The target is ubiquitin-related modifier 1 homolog from Heterotrichida.

Target sequence: MIQVFVDFSGGLEDLFGRQKELQLNIEEMSLRQLVFHLKDKHLQMKPELFVTGDGLRPGIIVLVNDTDWELIGKDLYQVQGQDRISFISTLHGG

Starting nanobody, numbered sequentially along the chain: QVKLQESGGGLVQPGGSLRLSCASSVPISSFVYMGWYRQAPGKQRELVAGINSRGRAGYADSVKGRFTISRDDAKNTVFLQMNSLTTEDTAVYYCNALLRVGDSYYEYWGQGTQVTVSS

Co-folded model of the target and the binder:
């Protein structure tokens, strides 16, 4: 079991019962597996706004310890203990 | 209000180097994350490199070992040093930044700078 911290921003927290942060104790898993773990165990409404098709809804930014997941293996990144994973729906500035 | 301005693009021969700059109108310490994307004709925009507020950098596999992202908070500027360029690196390069304001994240983009690698 590893401990990780997951947070949600930009309205995504509404899908999770208005929780901005979850502290999870999970088995070793990939980020893809974590996305579906969150969908299956923690998501409370409107699953199509979090996952579509076979993965995370396009347009959600995923940071692992403030690094974009696309730079560290995306779906295949192996989650580490004490990781902070942020799921963010953004607004365009300016 | 927030403006990002890229510079340093141009024409270079294969094997050459360029350094791109992204100047911010606000302190770059305000951004959670800054990154460089590129878009070649007929292709989707792709993330090339990123750097977080703590200075941790990451790179796409296609540029690892050749490109280096860095930041200079005193100059409000992020740089992309591009070495050993190939024709596959030809693209418009865009600077991107992510700003957190309260519970919201705002994404900002520069206008882009053209990099052309041609013999």
């Amino acid at each position: 079991m590893i401990q990780v911290f997951v947070d949600f921003s930009g309205g995504l927290e509404d899908l999770f019962g208005r929780q901005k942060e979850l502290q999870l104790n999970i088995e070793e898993m990939s980020l893809r597996q974590l996305v579906f773990h969150l969908k299956d165990k923690h998501l409370q409404m409107k699953p199509e706004l979090f996952v579509t098709g076979d993965g995370l809804r396009p347009g959600i930014i995923v940071l692992v310890n403030d690094t974009d997941w696309e730079l560290i293996g995306k779906d295949l990144y192996q989650v580490q203990g004490q990781d902070r994973i942020s799921f963010i729906s953004t607004l365009h500035g300016g | 209000q927030v403006k990002l301005q890229e510079s340093g693009g141009g024409l270079v021969q294969p094997g050459g180097s360029l350094r791109l700059s992204c100047a911010s109108s606000v302190p770059i310490s305000s951004f959670v994350y800054m990154g460089w994307y590129r878009q070649a004709p007929g292709k989707q925009r792709e993330l090339v490199a990123g750097i977080n507020s703590r200075g941790r950098a990451g790179y796409a596999d296609s540029v690892k070992g050749r490109f280096t992202i860095s930041r200079d908070d005193a100059k409000n500027t992020v740089f992309l040093q591009m070495n050993s360029l190939t024709t596959e690196d030809t693209a418009v390069y865009y600077c991107n930044a992510l700003l957190r304001v309260g519970d919201s994240y705002y994404e900002y983009w520069g206008q882009g700078t053209q990099v052309t690698v041609s013999s």

All structures and binding outcomes here come from computation, and none has been measured.

## Round 1: positions 58 and 105

The starting nanobody, our first template, takes two mutations: glycine 58 to valine in CDR2 and tyrosine 105 to asparagine in CDR3. We'd expect this variant to bind far more weakly than the template. Gly58 only grazes target Leu71, while Tyr105 rests against target Ser9 and Ile88 and shares a backbone hydrogen bond with Leu91. The variant can't be placed reliably, so crowding by valine and loss of the ring's packing are both just possibilities.

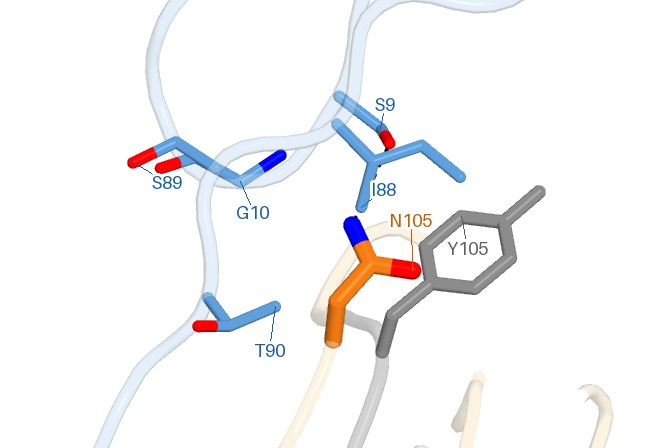
Tyrosine 105 to asparagine near target Ser9 and Ile88, with the old side chain gray, the new one orange and target residues blue. Dashes in these pictures mark polar contacts in a single prediction; a bond that most other predictions lack is treated as absent in the text.

## Round 2: position 32

In our computational screen, valine 32 to glutamate in CDR1 is predicted to weaken binding. Val32 sits at the edge of contact with target Leu63 and Asp66. There is no trustworthy model of the mutant complex, but a negative charge beside Asp66 would plausibly be repelled.

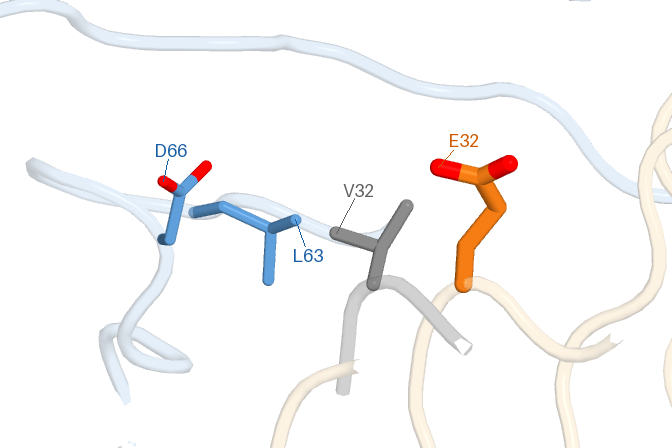
Valine 32 to glutamate, with target Leu63 and Asp66.

## Round 3: position 33

In silico, tyrosine 33 to arginine in CDR1 should raise affinity greatly. Tyrosine lies against target Asp68 without balancing its charge. Arginine keeps that contact and adds a salt bridge, the likely source of the gain. Binder Arg54 also picks up a hydrogen bond to the backbone of target Asn65. This variant becomes the template.

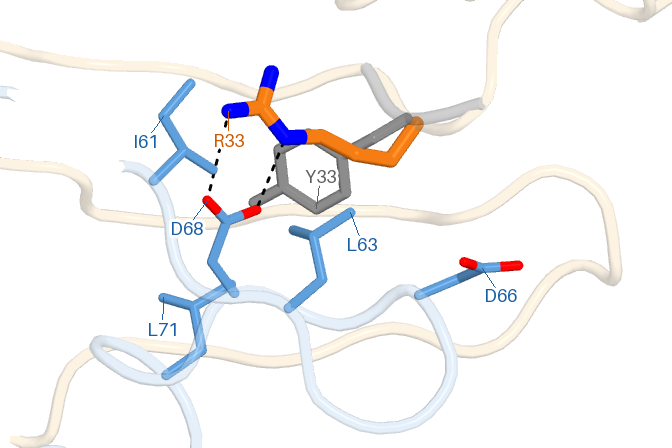
Tyrosine 33 to arginine, with target Asp66, Asp68 and Leu71.

## Round 4: positions 32 and 33

With valine 32 to leucine and arginine 33 to tyrosine, predicted binding underperforms the template by a wide margin. In the template, Val32 contacts target Asp66 and Arg33 pairs with target Asp68. The variant has no dependable pose. Giving up the salt bridge is the obvious suspect, though the larger leucine may contribute.

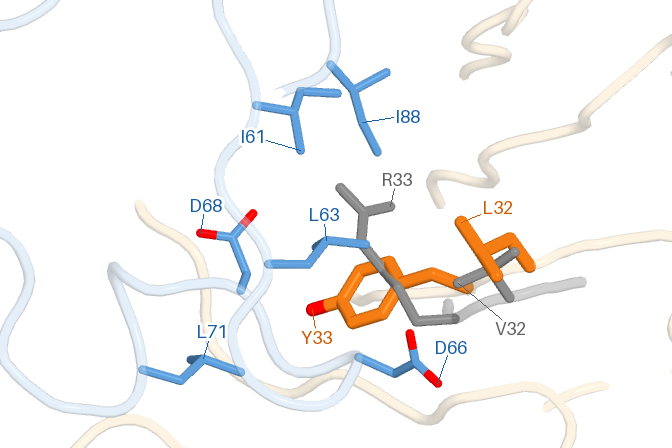
Arginine 33 to tyrosine and valine 32 to leucine, with target Leu63, Asp66 and Asp68.

## Round 5: positions 58 and 107

For glycine 58 to alanine plus glutamate 107 to methionine, we'd expect stronger binding than the template's. Alanine's methyl group turns a glancing contact with target Leu71 into proper packing. In CDR3, Met107 keeps glutamate's contact with target Thr90 and its backbone hydrogen bonds to Leu91 and Gly93, and also reaches Ile61.

Both mutations add nonpolar contact, so either could be responsible. Both enter the template, although binder Arg54 loses its hydrogen bond to target Asn65.

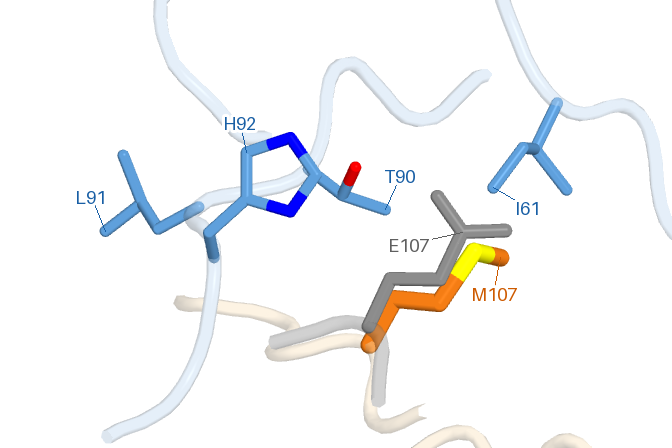
Glutamate 107 to methionine, with target Ile61, Thr90 and Leu91.

## Round 6: positions 33 and 106

Our screen predicts that arginine 33 to tyrosine with tyrosine 106 to aspartate weakens binding sharply. The pair removes the salt bridge to target Asp68 along with the CDR3 ring that covers target Leu91 and Gly93. No credible complex emerges to inspect, but round 3 suggests that losing arginine could explain much of the drop.

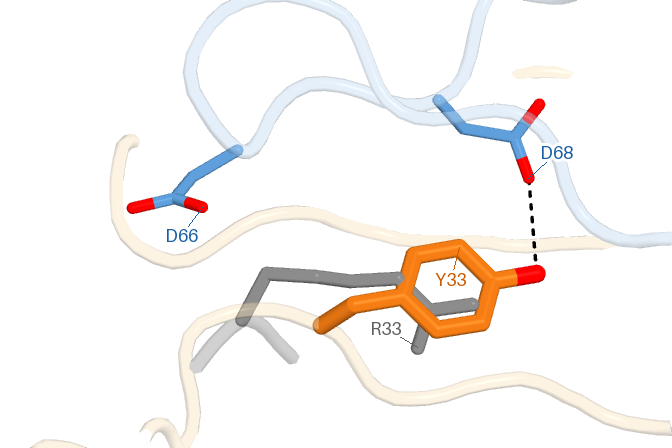
Arginine 33 to tyrosine, with target Asp66 and Asp68.

## Round 7: positions 33 and 50

In silico, arginine 33 to histidine with glycine 50 to methionine should lower affinity substantially. Histidine is shorter than arginine and mostly neutral, making it a poorer partner for target Asp68. Methionine adds bulk in CDR2 where glycine just brushes target Leu71. Either could hurt, and the variant's placement is too uncertain to say more.

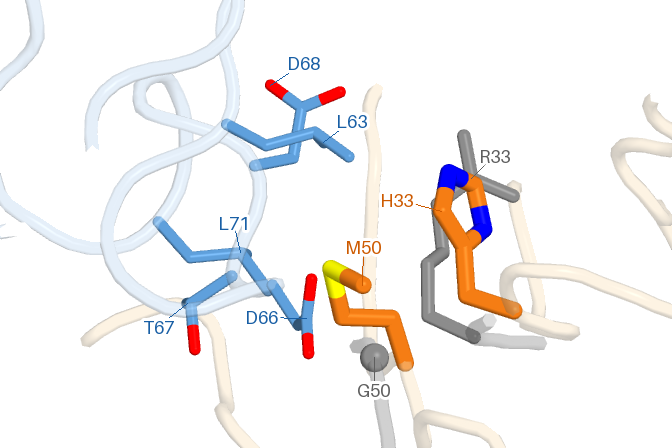
Glycine 50 to methionine and arginine 33 to histidine, with target Asp66, Asp68 and Leu71.

## Round 8: position 33

The arginine 33 to phenylalanine variant underperforms the template in modelled binding. The ring lies against target Thr67, Asp68 and Leu71, but it can't form a salt bridge, and binder Met107 slips off target Thr90. Since this is a single mutation, it is good evidence that complementary charge matters more here than broader packing.

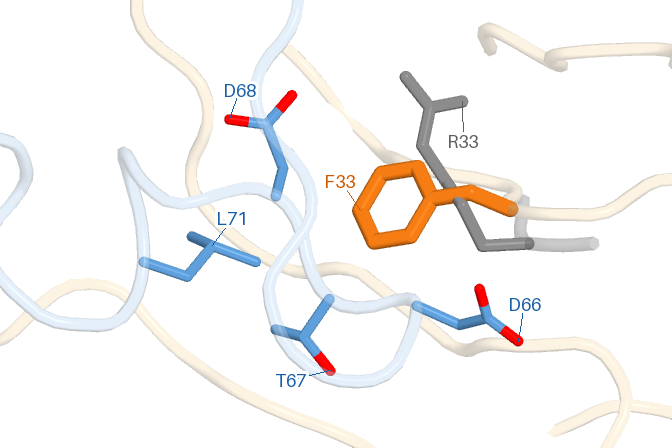
Arginine 33 to phenylalanine, with target Thr67, Asp68 and Leu71.

## Round 9: positions 58 and 105

For alanine 58 to glycine with tyrosine 105 to leucine, we'd expect much weaker binding than the template's. Glycine gives up most of the contact with target Leu71. Leu105 still meets target Ile88, but loses Ser9 and the backbone hydrogen bond to Leu91.

The binder shifts, pulling its Asp103 out of a salt bridge with target Lys20 and its Tyr106 off target Leu91. A new salt bridge from binder Arg100 to target Asp66 apparently doesn't compensate.

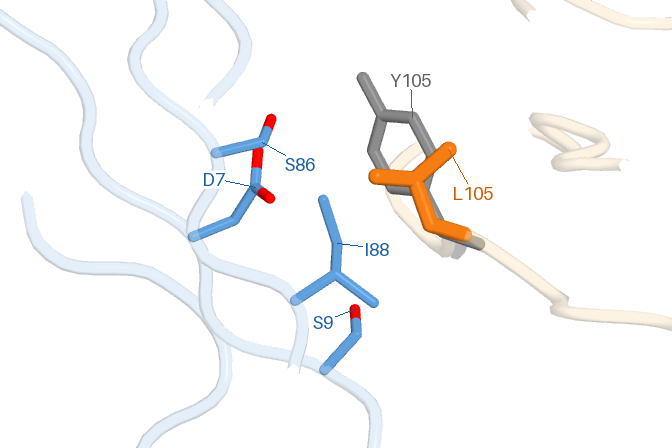
Tyrosine 105 to leucine near target Ser9 and Ile88, with the old binder laid onto the new pose.

## Round 10: positions 59 and 105

In our screen, tyrosine 59 to leucine with tyrosine 105 to leucine is predicted to weaken binding severely. CDR2 position 59 loses its faint contact with target Leu71. Leu105 meets target Leu63 and Ile88, again without Ser9 or the backbone bond to Leu91.

As the pose moves, binder Leu98 gains target Leu63, but the salt bridge to target Lys20 breaks and binder Tyr106 leaves target Leu91 and Gly93. The resemblance to round 9 points toward Leu105, though neither round isolates it.

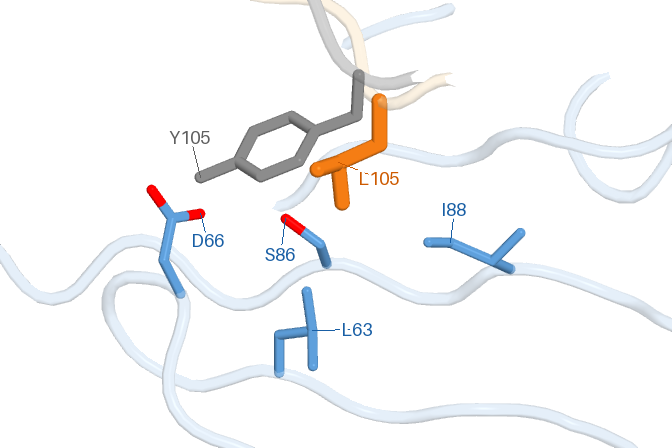
Tyrosine 105 to leucine near target Leu63 and Ile88, with the old binder superimposed on the new pose.

## Round 11: positions 105 and 107

In silico, tyrosine 105 to valine with methionine 107 to threonine should leave affinity about the same. Val105 keeps target Ile88, Thr107 keeps target Thr90 while trading Ile61 for His92, and both retain their backbone hydrogen bonds. Binder Leu98 now covers target Ile61, and binder Arg100 hydrogen-bonds to target Ser9, perhaps making up for the abandoned contacts. So position 105 needn't be aromatic, at least in this pairing. The template stays.

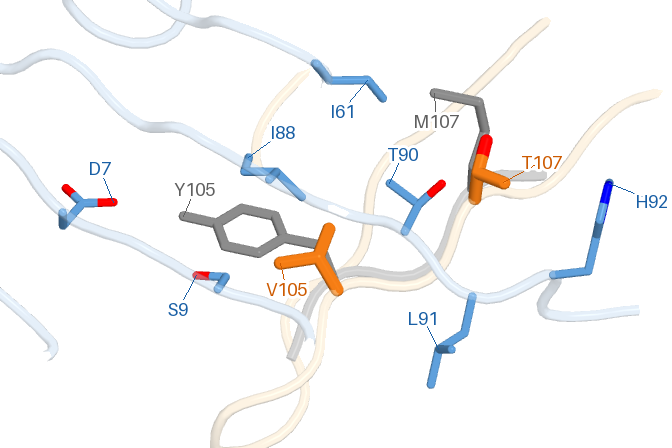
Methionine 107 to threonine and tyrosine 105 to valine, with target Ile61, Ile88, Thr90 and His92.

## Round 12: positions 33 and 108

With arginine 33 to glycine and tyrosine 108 to tryptophan, computed binding falls far short of the template's. Glycine has no side chain to offer target Asp68, and tryptophan enlarges a CDR3 ring that rests on target Gly93. The missing salt bridge is a likely cause, but the variant yields no reliable structure and tryptophan's share is unknown.

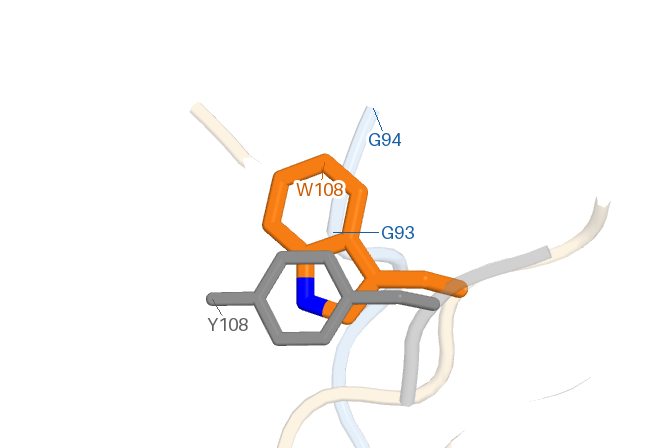
Tyrosine 108 to tryptophan, with target Gly93 and Gly94.

## Round 13: positions 50 and 98

For glycine 50 to phenylalanine with leucine 98 to valine, we'd expect weaker binding than the template's. CDR3 position 98 touches the target only lightly either way. Phe50 reaches target Asp68, Glu70 and Leu71, but the binder shifts: its framework Leu47 loses Asp68 and Leu71, and its Ala58 also loses Leu71.

Binder Arg33, Arg56 and Arg100 find new contacts with target Ile61, Leu71 and Asp66, respectively. Even so, the added ring may displace better packing than it supplies.

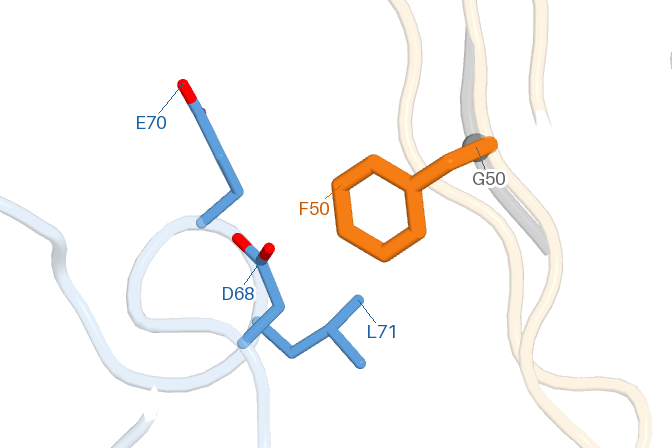
Glycine 50 to phenylalanine near target Asp68, Glu70 and Leu71, with the old binder laid onto the new pose.

## Round 14: positions 56 and 104

Our screen predicts that arginine 56 to valine with serine 104 to glutamate strengthens binding. In CDR2, Arg56 has no consistent partner, and valine just brushes target Thr67. Nearby, binder Arg54 regains its hydrogen bond to the backbone of target Asn65 and forms a salt bridge with Asp66.

In CDR3, Glu104 packs against target Leu91, which serine only grazes, though it also brings a like charge near target Glu13. The new contacts seem to outweigh that repulsion, but neither mutation can be credited alone. Both join the template.

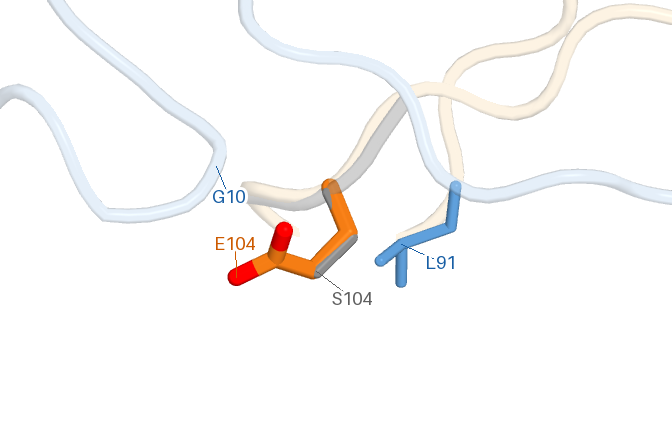
Serine 104 to glutamate, with target Gly10 and Leu91.

## Round 15: positions 104 and 107

In silico, glutamate 104 to aspartate with methionine 107 to glutamate should not appreciably alter affinity. Asp104 keeps target Leu91 without approaching Glu13. Glu107 adds a hydrogen bond to target Thr90, but loses Ile61 and the backbone bond to Gly93, while binder Arg33 gains packing against target Asp68. These gains and losses may simply cancel, and the template is kept.

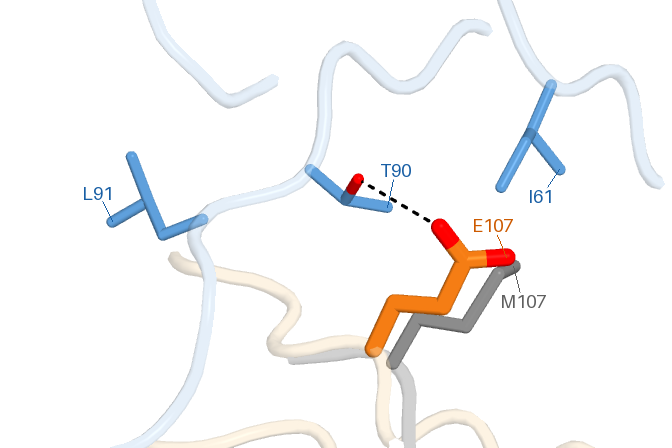
Methionine 107 to glutamate, with target Ile61, Thr90 and Leu91.

## Round 16: position 101

The valine 101 to isoleucine variant's predicted binding parallels the template's. Neither side chain makes lasting contact with the target from this CDR3 position. Further along, binder Tyr105 loses its backbone bond to target Leu91, and binder Tyr106 and Tyr108 come off target Leu91 and Gly93, respectively. The contacts don't explain why this costs so little. The mutation isn't kept.

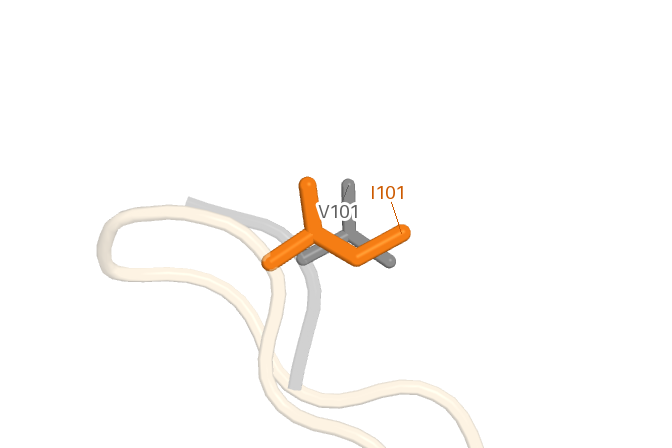
Valine 101 to isoleucine, with no target residue close enough to draw.

## Round 17: positions 50 and 108

For glycine 50 to valine with tyrosine 108 to tryptophan, we'd expect binding to be weaker than the template's. The binder adopts a different pose, with Val50 against target Asp68 and Glu70, and Trp108 lacking tyrosine's contact with target Gly93. As with methionine and phenylalanine, bulk at position 50 may be hard to accommodate, although each comes with a second mutation.

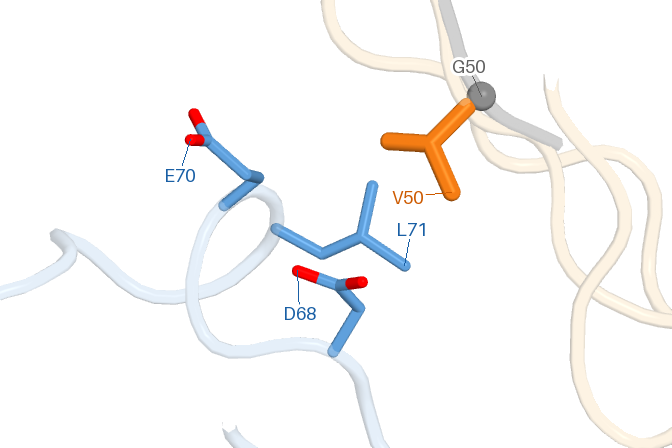
Glycine 50 to valine near target Asp68, Glu70 and Leu71, with the old binder superimposed on the new pose.

## Round 18: positions 106 and 108

In our screen, tyrosine 106 to glutamine with tyrosine 108 to serine is predicted to leave binding essentially unchanged. Neither replacement maintains the rings' packing around target Leu91 and Gly93, and binder Tyr105 loses its backbone bond to Leu91. These contacts near the target's C-terminus may contribute less than the structure suggests. The template stands.

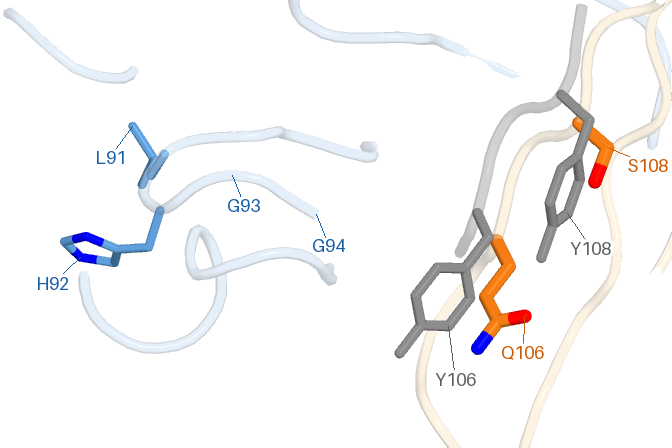
Tyrosine 106 to glutamine and tyrosine 108 to serine, with target Leu91, His92, Gly93 and Gly94.

## What the predictions favor

The best design overall is the round 14 template: QVKLQESGGGLVQPGGSLRLSCASSVPISSFVRMGWYRQAPGKQRELVAGINSRGVAAYADSVKGRFTISRDDAKNTVFLQMNSLTTEDTAVYYCNALLRVGDEYYMYWGQGTQVTVSS

It carries tyrosine 33 to arginine, arginine 56 to valine, glycine 58 to alanine, serine 104 to glutamate and glutamate 107 to methionine. Its predicted binding is far better than the starting nanobody's, and its interface is modelled with confidence.

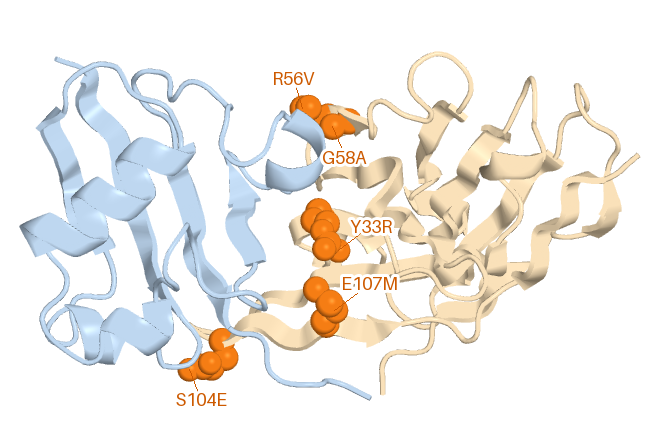
The final complex, with the target pale blue, the binder pale orange and side chains that differ from the start as orange spheres.

Above all, the predictions favor positive charge facing the target's acidic loop. Binder Arg33 pairs with target Asp68, and every variant that replaces it fares worse. Binder Arg54 pairs with target Asp66, which binder Val32 and Asn52 also contact, while Asn52 and Arg54 hydrogen-bond to the backbone of target Asn65. Around target Leu71, the favored arrangement is modest nonpolar packing from binder Leu47 and Ala58, with glycine at 50.

In CDR3, the favored design lays the backbone of positions 105 and 107 along target Leu91 and Gly93. Tyr105 covers target Ile88, Met107 reaches target Ile61 and Thr90, Glu104 rests on target Leu91, and Asp103 pairs with target Lys20. This loop allows some latitude: valine at 105 with threonine at 107 is tolerated, as are aspartate at 104 with glutamate at 107, and smaller polar residues at 106 and 108.

The predictions argue against removing Arg33 or placing glutamate at 32. On the less direct evidence of paired mutations, they also disfavor leucine at 105 and added bulk at 50, both of which accompany a displaced or uncertain pose.